Scientist: Our target is the head-to-tail stopper from Tsukamurella, possibly just one domain of it. The site consists of several strands and nearby loops, and the binder is an antibody Fv.

The target sequence is: MLWPHRIRVTYSIPFDPPQYNEDGNEIYDEVDKVVPGQVVPVTGGTRTELGHVYDETRYQMMLAPTLNLPLSSTPVQYEWKGITLDAAGPAERHMLGGRLHHYEVMSAKLT

The starting Fv is: VH: QITLKESGPTLVKPTQTLTLTCTVSGFSLTNQRVHWIRQPPGKALEWLGVIQGRGTTRYNAAFMSRLTITKDNSKNQVVLTMNNMDPVDTATYYCAREDFDYPALAYWGQGTLVTVSS VL: DIQMTQSPSSLSASVGDRVTITCKASQDVYEFLAWYQQKPGKAPKLLIYDASTRATGVPDRFSGSGYGTDFTFTISSLQPEDIATYFCQQYYEDPLTFGQGTKLEIK

This is the structural model for those sequences.
């Protein structure tokens, strides 16, 4: 194993069929799992397509394929060492030998 | 030095609401998860829930309808509220914190025994 | 929910003996398994995390192994102070779940 860090991954998906609480509000299947990974800080300015410069600490997260991350339309929250890392985009799938090797996720900021 | 200490009543009557406070020291509640776990006498530990650094909570579905966990970051306090107590809820209640690097529970309070009896 | 089943529920051994406790998860938890020691009237103490890594300050006679669903905890040479109940616990997913415990006594 080459993944020294532990990343907590949380997201919500609807039940099939939908489920409701006693008040009639829809409830969701909340997923909260620990994933082996590697978190690498990336510092310095980041330029957007519109020329804006972000000067904030970002993290590159690599996640072992111990779970299937949900569809790209489902927001996924990441936590490392108690720090919430907002994803800058959907996870990228990195293949090796026809099999999923890892996910890669860039965070936007440290919260 | 990281410490957690549970406090609150040791005896409650059936149907009453239990309120326990976990007072922490040596770390900030703003970026650490604090769990509540209980242990009925002679039985296995049961996870009740967790409050996250950002203030969101997750609960064991078995207790979700009557359990609330809150915190006050400035007072270093995490509060467990459990409604409609029953004699089967008699247990030692612990608060615990994860290791800094790994989500295993490295730091535990001493626990407080809560007896539910008429 | 992931059920954790320990074996045996109790055991008695002599000082110096090798002691082995097993833990089986009802579904894959990968390496995300911890072992705790609990003495009467005390909170659990973390001994092993990530299945095989000793927590800081834990004597090297305590060890763990396994991956996935089948895990083993070993005391290589039992000491008198090791009298306690030992628990496994998975932290792969919520809810966190614990084995029922193994009560260890000295003959």
């Amino acid at each position: 194993m080459l993944w020294p860090h532990r990343i907590r991954v949380t997201y919500s998906i609807p039940f099939d069929p939908p489920q409701y609480n006693e008040d009639g509000n829809e409830i969701y299947d909340e997923v909260d799992k620990v994933v082996p990974g590697q978190v690498v800080p990336v510092t310095g300015g980041t330029r957007t397509e519109l020329g804006h410069v972000y000067d904030e600490t970002r993290y590159q997260m690599m996640l072992a394929p111990t779970l299937n991350l949900p569809l790209s339309s489902t927001p996924v929250q990441y936590e490392w060492k108690g720090i919430t890392l907002d994803a800058a985009g959907p996870a990228e799938r990195h293949m090796l030998g026809g099999r999923l090797h890892h996910y890669e996720v860039m965070s936007a900021k440290l919260t | 030095q990281i410490t957690l200490k549970e406090s609150g009543p040791t005896l409650v009557k059936p149907t009453q609401t239990l309120t326990l406070t976990c007072t922490v020291s040596g770390f900030s509640l703003t970026n650490q998860r604090v769990h509540w776990i209980r242990q009925p006498p002679g039985k296995a530990l049961e996870w009740l829930g967790v409050i996250q650094g950002r203030g969101t909570t997750r609960y064991n579905a078995a207790f979700m309808s009557r359990l609330t966990i809150t915190k006050d970051n400035s007072k270093n306090q995490v509060v467990l509220t459990m409604n409609n107590m029953d004699p089967v809820d008699t247990a030692t209640y612990y608060c615990a914190r994860e290791d800094f690097d790994y989500p295993a529970l490295a730091y535990w309070g001493q626990g407080t025994l809560v007896t539910v009896s008429s | 929910d992931i059920q954790m089943t320990q074996s045996p529920s109790s055991l008695s051994a002599s000082v110096g003996d090798r002691v082995t406790i097993t833990c089986k998860a009802s579904q894959d938890v990968y390496e995300f398994l911890a072992w705790y020691q609990q003495k009467p009237g005390k909170a659990p103490k973390l001994l092993i995390y990530d299945a095989s890594t000793r927590a800081t300050g834990v004597p090297d006679r305590f060890s763990g192994s396994g991956y996935g669903t089948d895990f083993t905890f070993t005391i290589s040479s039992l000491q008198p102070e090791d009298i306690a109940t030992y628990f496994c616990q998975q932290y792969y997913e919520d809810p966190l779940t614990f084995g029922q415990g193994t009560k260890l006594e000295i003959k």

Colleague: Every effect on binding we discuss, like every structure, is computed rather than measured. Numbering runs sequentially along each chain, without an antibody numbering scheme. Each variant is compared with the parent sequence, meaning the best design so far.

Scientist: Any binding penalty from heavy-chain R33I?

Colleague: Yes, a predicted penalty. In CDR-H1, Arg33 forms a salt bridge with target Glu79 and lies against target Arg8, despite their like charges. The isoleucine variant cannot be placed reliably, but it has no charge there to offer Glu79, which may explain the loss.

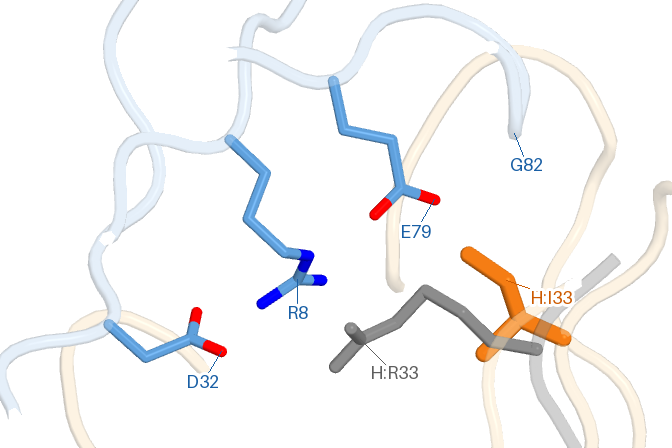
Heavy-chain R33I overlaid on the parent pose, with the old side chain gray, the new one orange, and target Arg8, Asp32, Glu79 and Gly82 blue. In every panel, a dashed line is a polar contact in that particular model; the text counts only contacts that most of the models share.

Scientist: Is binding enhanced by heavy-chain N31H together with R54K?

Colleague: No, it is predicted to be essentially unaltered, so the parent sequence stays. Asn31 grazes target Lys81 and Gly82, while histidine grazes only Gly82. Arg54 hydrogen-bonds to target Gln77 and Thr84, and lysine keeps the Gln77 bond and the positive charge, which may be enough.

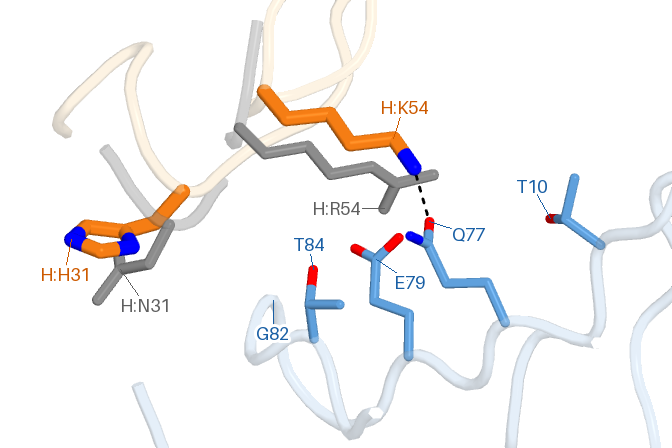
Heavy-chain N31H and R54K beside target Gln77, Glu79, Gly82 and Thr84.

Scientist: Would swapping the parent sequence for the variant with heavy-chain D101L and light-chain E31G improve our hit?

Colleague: No, the prediction is a setback. Heavy-chain Asp101 makes a salt bridge to target Lys81, as light-chain Glu31 does to target Arg6. The variant's pose is uncertain. Removing the acids probably hurts, though I cannot divide the blame between them.

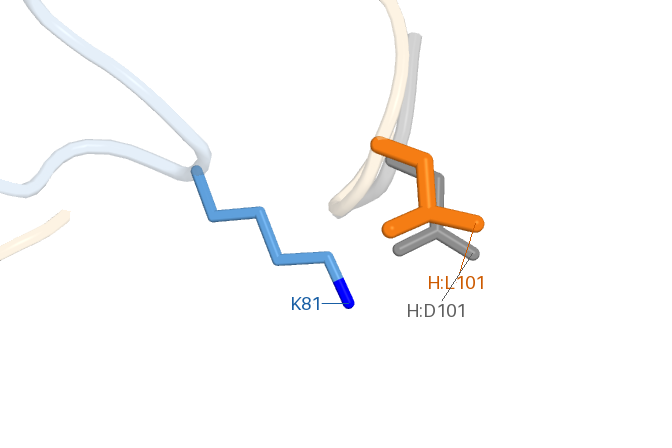
Heavy-chain D101L overlaid on the parent pose, near target Lys81.

Scientist: I'm tempted to drop heavy-chain D101R from the panel. Would that mean missing a better binder?

Colleague: No, drop it; predicted binding declines. The aspartate paired with target Lys81 becomes a positive residue. No dependable pose emerges, but trading attraction for repulsion is a plausible cause.

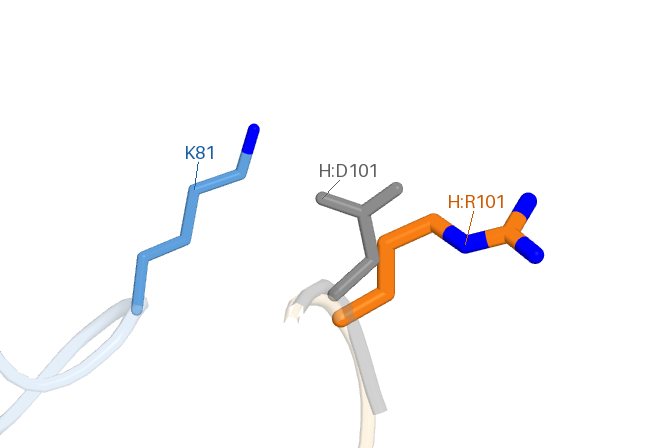
Heavy-chain D101R superimposed on the parent pose, with target Lys81.

Scientist: How does light-chain Y30A fare against the parent sequence?

Colleague: It fares worse in the predictions. Tyr30 in CDR-L1 rests against target Thr66 and hydrogen-bonds to its backbone. The variant's placement is unclear, but alanine lacks both the ring and the hydroxyl, so it presumably holds that loop less well.

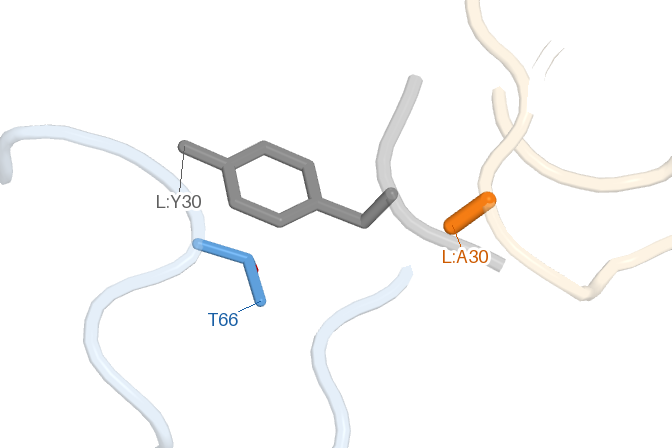
Light-chain Y30A beside target Thr66.

Scientist: Might heavy-chain N31I with F100L be expected to bind more poorly?

Colleague: No; it is expected to bind better, and becomes the parent sequence. Ile31 settles against target Gly82, which asparagine only brushes. Leu100 has less contact with target Lys81 than phenylalanine does, and heavy-chain Arg54 loses its hydrogen bond to target Thr84. A nonpolar side chain covering the glycine may outweigh those losses, but neither substitution can be credited alone.

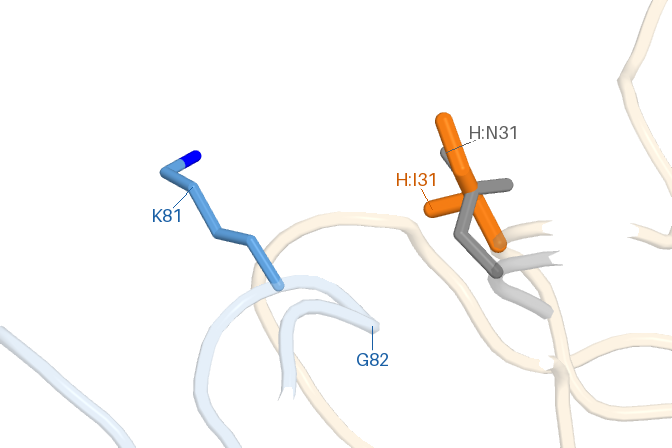
Heavy-chain N31I with target Lys81 and Gly82.

Scientist: Any penalty from heavy-chain R54Q?

Colleague: None predicted, and no bonus either, so we keep arginine. It now leans on target Thr84, whereas glutamine only skims target Gln77 and Thr84. That packing seems to contribute little.

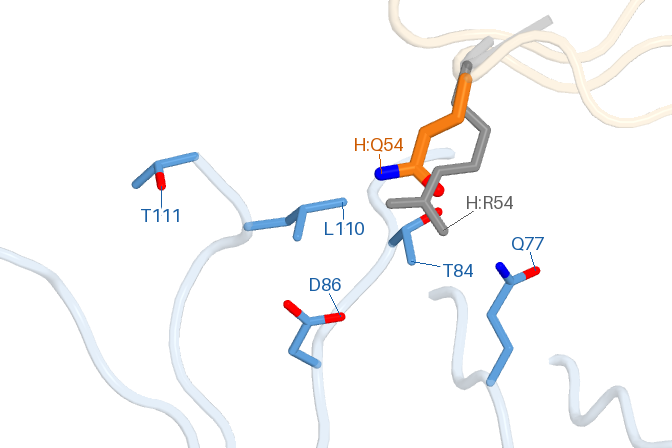
Heavy-chain R54Q near target Gln77, Thr84 and Asp86.

Scientist: Is binding enhanced by light-chain F32V plus E93K?

Colleague: No, it is predicted to be greatly diminished, with no trustworthy pose. Phe32 covers target Arg6, Val34, Val35 and Pro36, while Glu93 lies along target Lys33 and forms a salt bridge with it. Valine probably covers less of that patch, and the new lysine could repel Lys33. Either or both may be responsible.

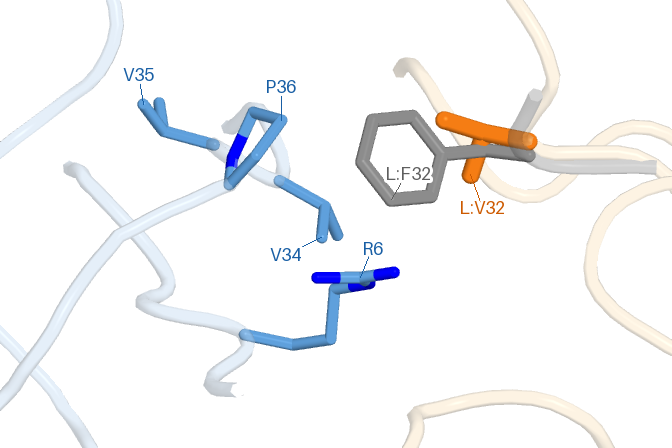
Light-chain F32V overlaid on the parent pose, with target Arg6, Val34, Val35 and Pro36.

Scientist: Would switching to heavy-chain R33Y with P103R improve our hit?

Colleague: No, that is a large computed setback. Arg33 now has salt bridges to target Asp32 and Glu79, and Pro103 sits against target Arg6 and Val34. The variant's geometry is unresolved, but tyrosine cannot supply that charge, and a long, positive arginine near target Arg6 may fit badly.

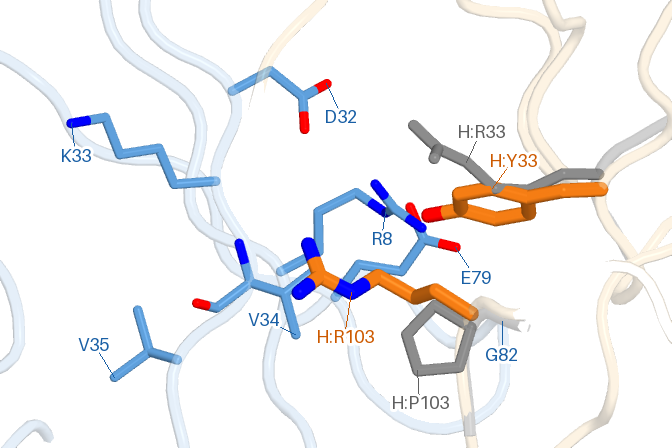
Heavy-chain R33Y and P103R on the parent pose, with target Arg8, Asp32, Val34 and Glu79.

Scientist: If I drop heavy-chain R54H, do I miss a better binder?

Colleague: No, its modelled binding is about the same, and we leave it out. Histidine keeps arginine's packing against target Thr84 and adds a hydrogen bond to it. An extra bond need not help, perhaps because it replaces bonds to water.

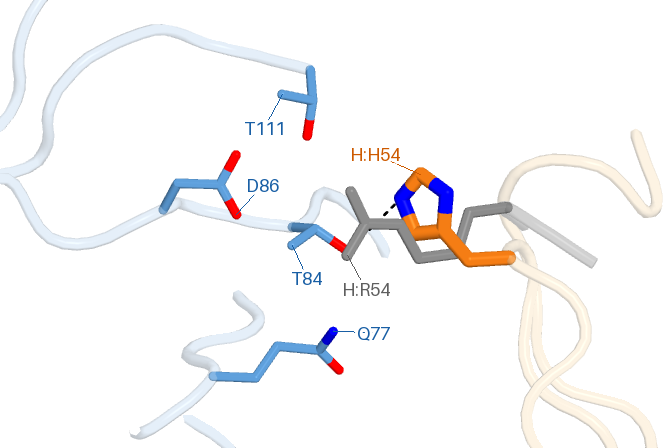
Heavy-chain R54H beside target Gln77, Thr84, Asp86 and Thr111.

Scientist: Briefly, how does heavy-chain Q32G fare?

Colleague: It is predicted to fare better, and we carry it forward. Gln32 scarcely reaches target Lys81, whereas Gly32 makes a backbone-to-backbone hydrogen bond with target Gly82. Glycine's conformational freedom may let CDR-H1 fit that loop more closely. The gain comes even though heavy-chain Tyr102 loses its packing against target Arg6.

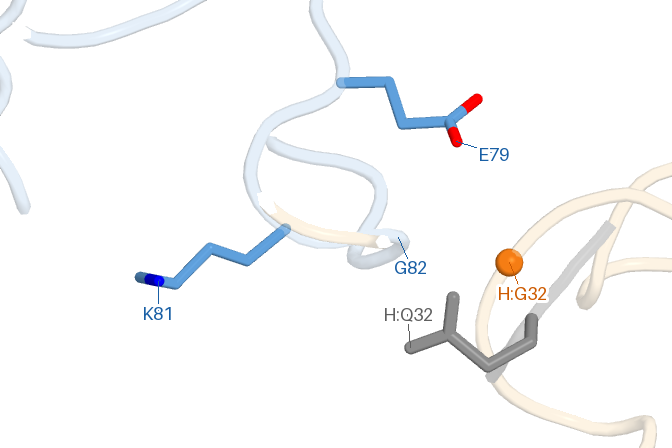
Heavy-chain Q32G with target Glu79, Lys81 and Gly82.

Scientist: Might heavy-chain R33G with light-chain E31R bind more poorly?

Colleague: Yes, far poorer binding is expected, and the variant has no reliable placement. Glycine removes the side chain that pairs with target Asp32 and Glu79, while the light-chain substitution reverses the charge facing target Arg6. Both plausibly spoil the charge matching.

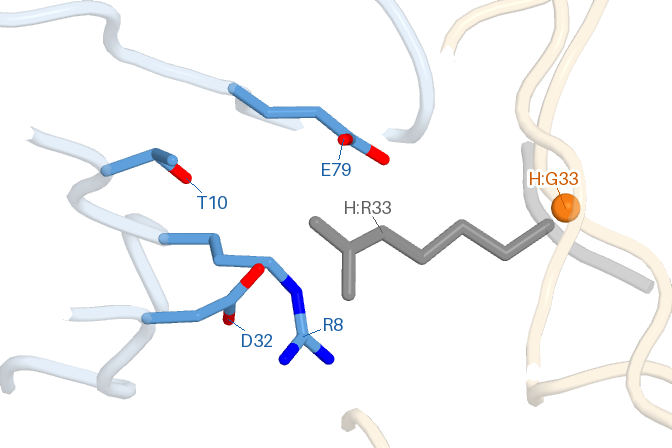
Heavy-chain R33G overlaid on the parent pose, with target Arg8, Thr10, Asp32 and Glu79.

Scientist: Any binding penalty from heavy-chain L100Y?

Colleague: Yes, a penalty is predicted. Leucine and tyrosine both lie against target Lys81, and the variant even gains a hydrogen bond from heavy-chain Gln52 to target Gln77. The contacts don't explain this result.

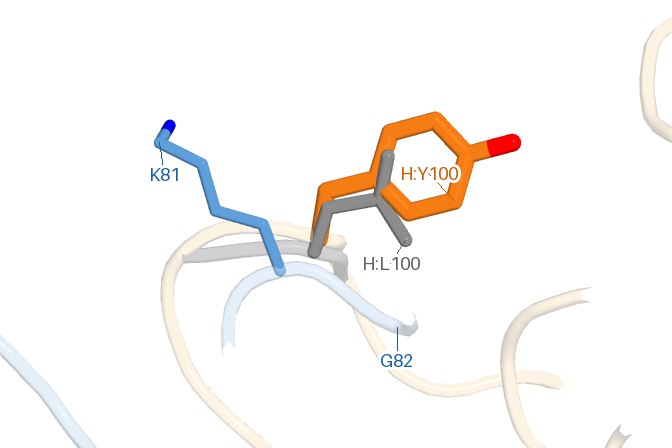
Heavy-chain L100Y beside target Lys81 and Gly82.

Scientist: Is binding enhanced by light-chain Y91S with Y92R?

Colleague: No, computed binding is essentially unaltered, so the parent sequence stands. Either residue at 91 just grazes target Val34. Arg92 preserves tyrosine's packing against target Lys33 and its hydrogen bonds to the backbone of target Val34 and Thr66, and adds further bonds to both. Light-chain Asp94 also gains a salt bridge to target Arg8. Repulsion between Arg92 and target Lys33 may offset these gains.

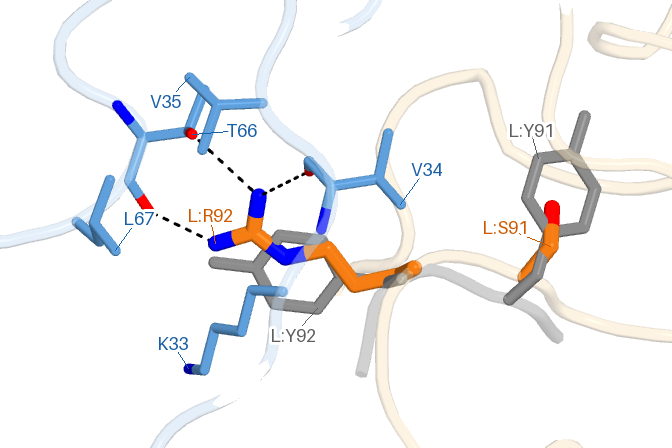
Light-chain Y91S and Y92R with target Lys33, Val34, Thr66 and Leu67.

Scientist: Would moving to light-chain E31W with Y92Q improve our hit?

Colleague: No, a major setback is predicted. Trp31 lies against target Arg6 and Pro36 but forfeits glutamate's salt bridge to Arg6. Gln92 still bonds to the backbone of target Val34, yet loses tyrosine's contacts with target Lys33 and Thr66. Heavy-chain Arg33 also loses its salt bridge to target Asp32. The new packing apparently cannot compensate.

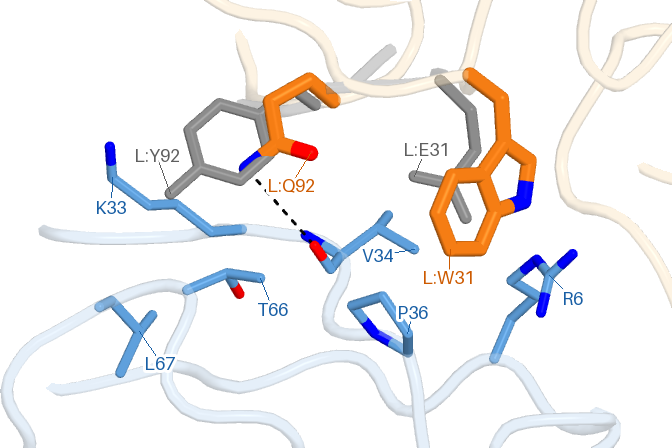
Light-chain E31W and Y92Q near target Arg6, Lys33, Val34, Pro36 and Thr66.

Scientist: Would dropping the variant with light-chain E31S and F32Q mean missing a better binder?

Colleague: No, drop it; predicted binding falls sharply. Ser31 offers target Arg6 a hydrogen bond in place of a salt bridge. Gln32 keeps phenylalanine's packing against target Val34 but not against Arg6 or Pro36. Heavy-chain Tyr102 regains contact with target Arg6, which seemingly cannot replace the acid and the ring together.

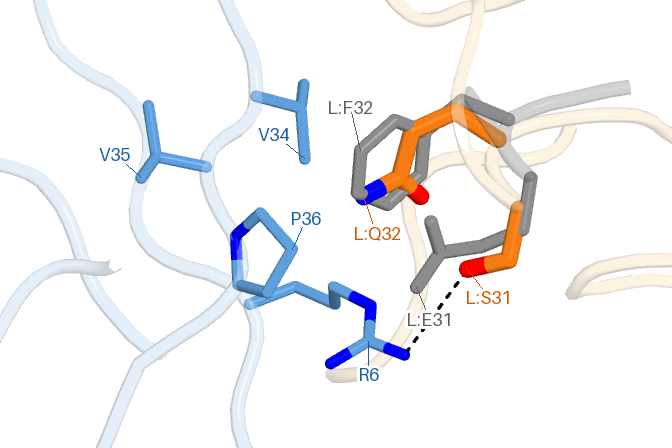
Light-chain E31S and F32Q with target Arg6, Val34, Val35 and Pro36.

Scientist: How does light-chain D94L fare compared with the parent sequence?

Colleague: It fares better in the predictions and is carried forward. Asp94 in CDR-L3 touches target Asp32, and their backbones share a hydrogen bond, but this holds negative charges close together. Leucine keeps the packing and the bond, so relief of that repulsion is the likely benefit. Heavy-chain Arg58 stops packing against target Asp32, without cancelling the gain.

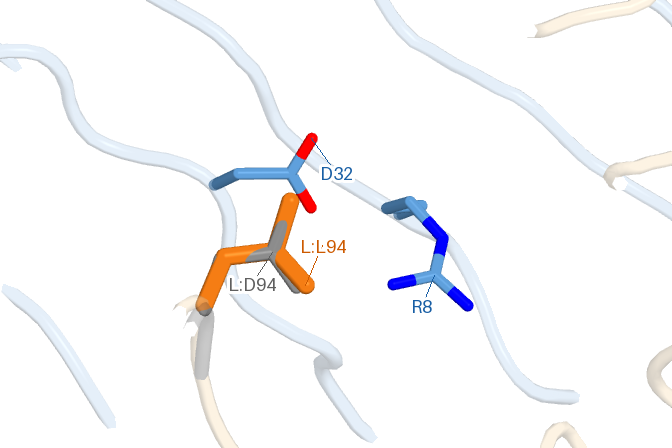
Light-chain D94L beside target Arg8 and Asp32.

Scientist: Might heavy-chain L100E bind more poorly?

Colleague: No; similar binding is expected, so leucine stays. Glutamate keeps the packing against target Lys81 and adds a salt bridge. Heavy-chain Asp101 already pairs with that lysine in the parent sequence, so another acid may add little.

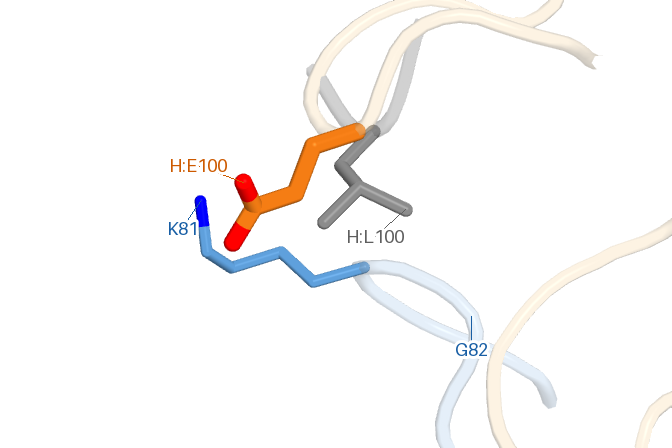
Heavy-chain L100E with target Lys81 and Gly82.

Scientist: Which design comes out best overall?

Colleague: The one combining heavy-chain N31I, Q32G and F100L with light-chain D94L. It is predicted to bind far better than the start, and its interface is modelled with confidence.

Its sequence is: VH: QITLKESGPTLVKPTQTLTLTCTVSGFSLTIGRVHWIRQPPGKALEWLGVIQGRGTTRYNAAFMSRLTITKDNSKNQVVLTMNNMDPVDTATYYCAREDLDYPALAYWGQGTLVTVSS VL: DIQMTQSPSSLSASVGDRVTITCKASQDVYEFLAWYQQKPGKAPKLLIYDASTRATGVPDRFSGSGYGTDFTFTISSLQPEDIATYFCQQYYELPLTFGQGTKLEIK

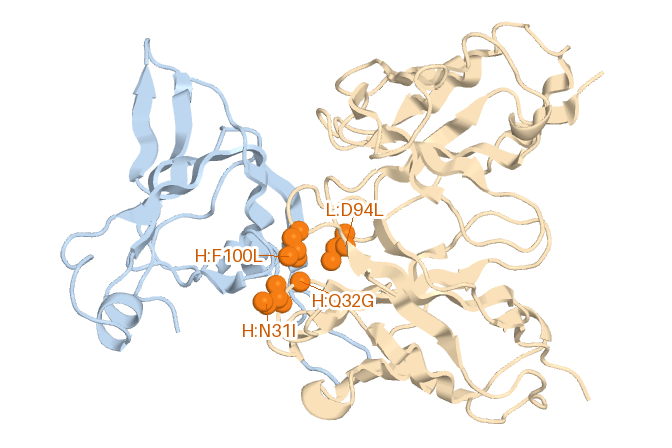
The whole final complex, with the target pale blue, the binder pale orange, and side chains that differ from the start as orange spheres.

Scientist: So what does this target want from a binder?

Colleague: The predictions favor matched charges. On the heavy chain, that means Arg33 facing target Asp32 and Glu79, Glu98 facing target Arg8, and Asp101 facing target Lys81. On the light chain, Glu31 and Asp50 meet target Arg6, and Glu93 meets target Lys33. Single substitutions support heavy-chain Arg33 and Asp101; the others rest on combined substitutions or contacts alone.

They also favor close packing and backbone pairing: aromatic light-chain Tyr30 at target Thr66, light-chain Phe32 and heavy-chain Pro103 over target Arg6 and Val34, and heavy-chain Gly32 at target Gly82. Nonpolar heavy-chain Ile31 and Leu100 are favored as a pair, and uncharged light-chain Leu94 suits target Asp32. Heavy-chain position 54 tolerates several polar side chains, and light-chain position 92 accepts arginine, at least alongside Y91S.

The predictions argue against removing or reversing the paired charges, trimming the CDR-L1 aromatics, putting tyrosine at heavy-chain position 100, or holding an acid against target Asp32.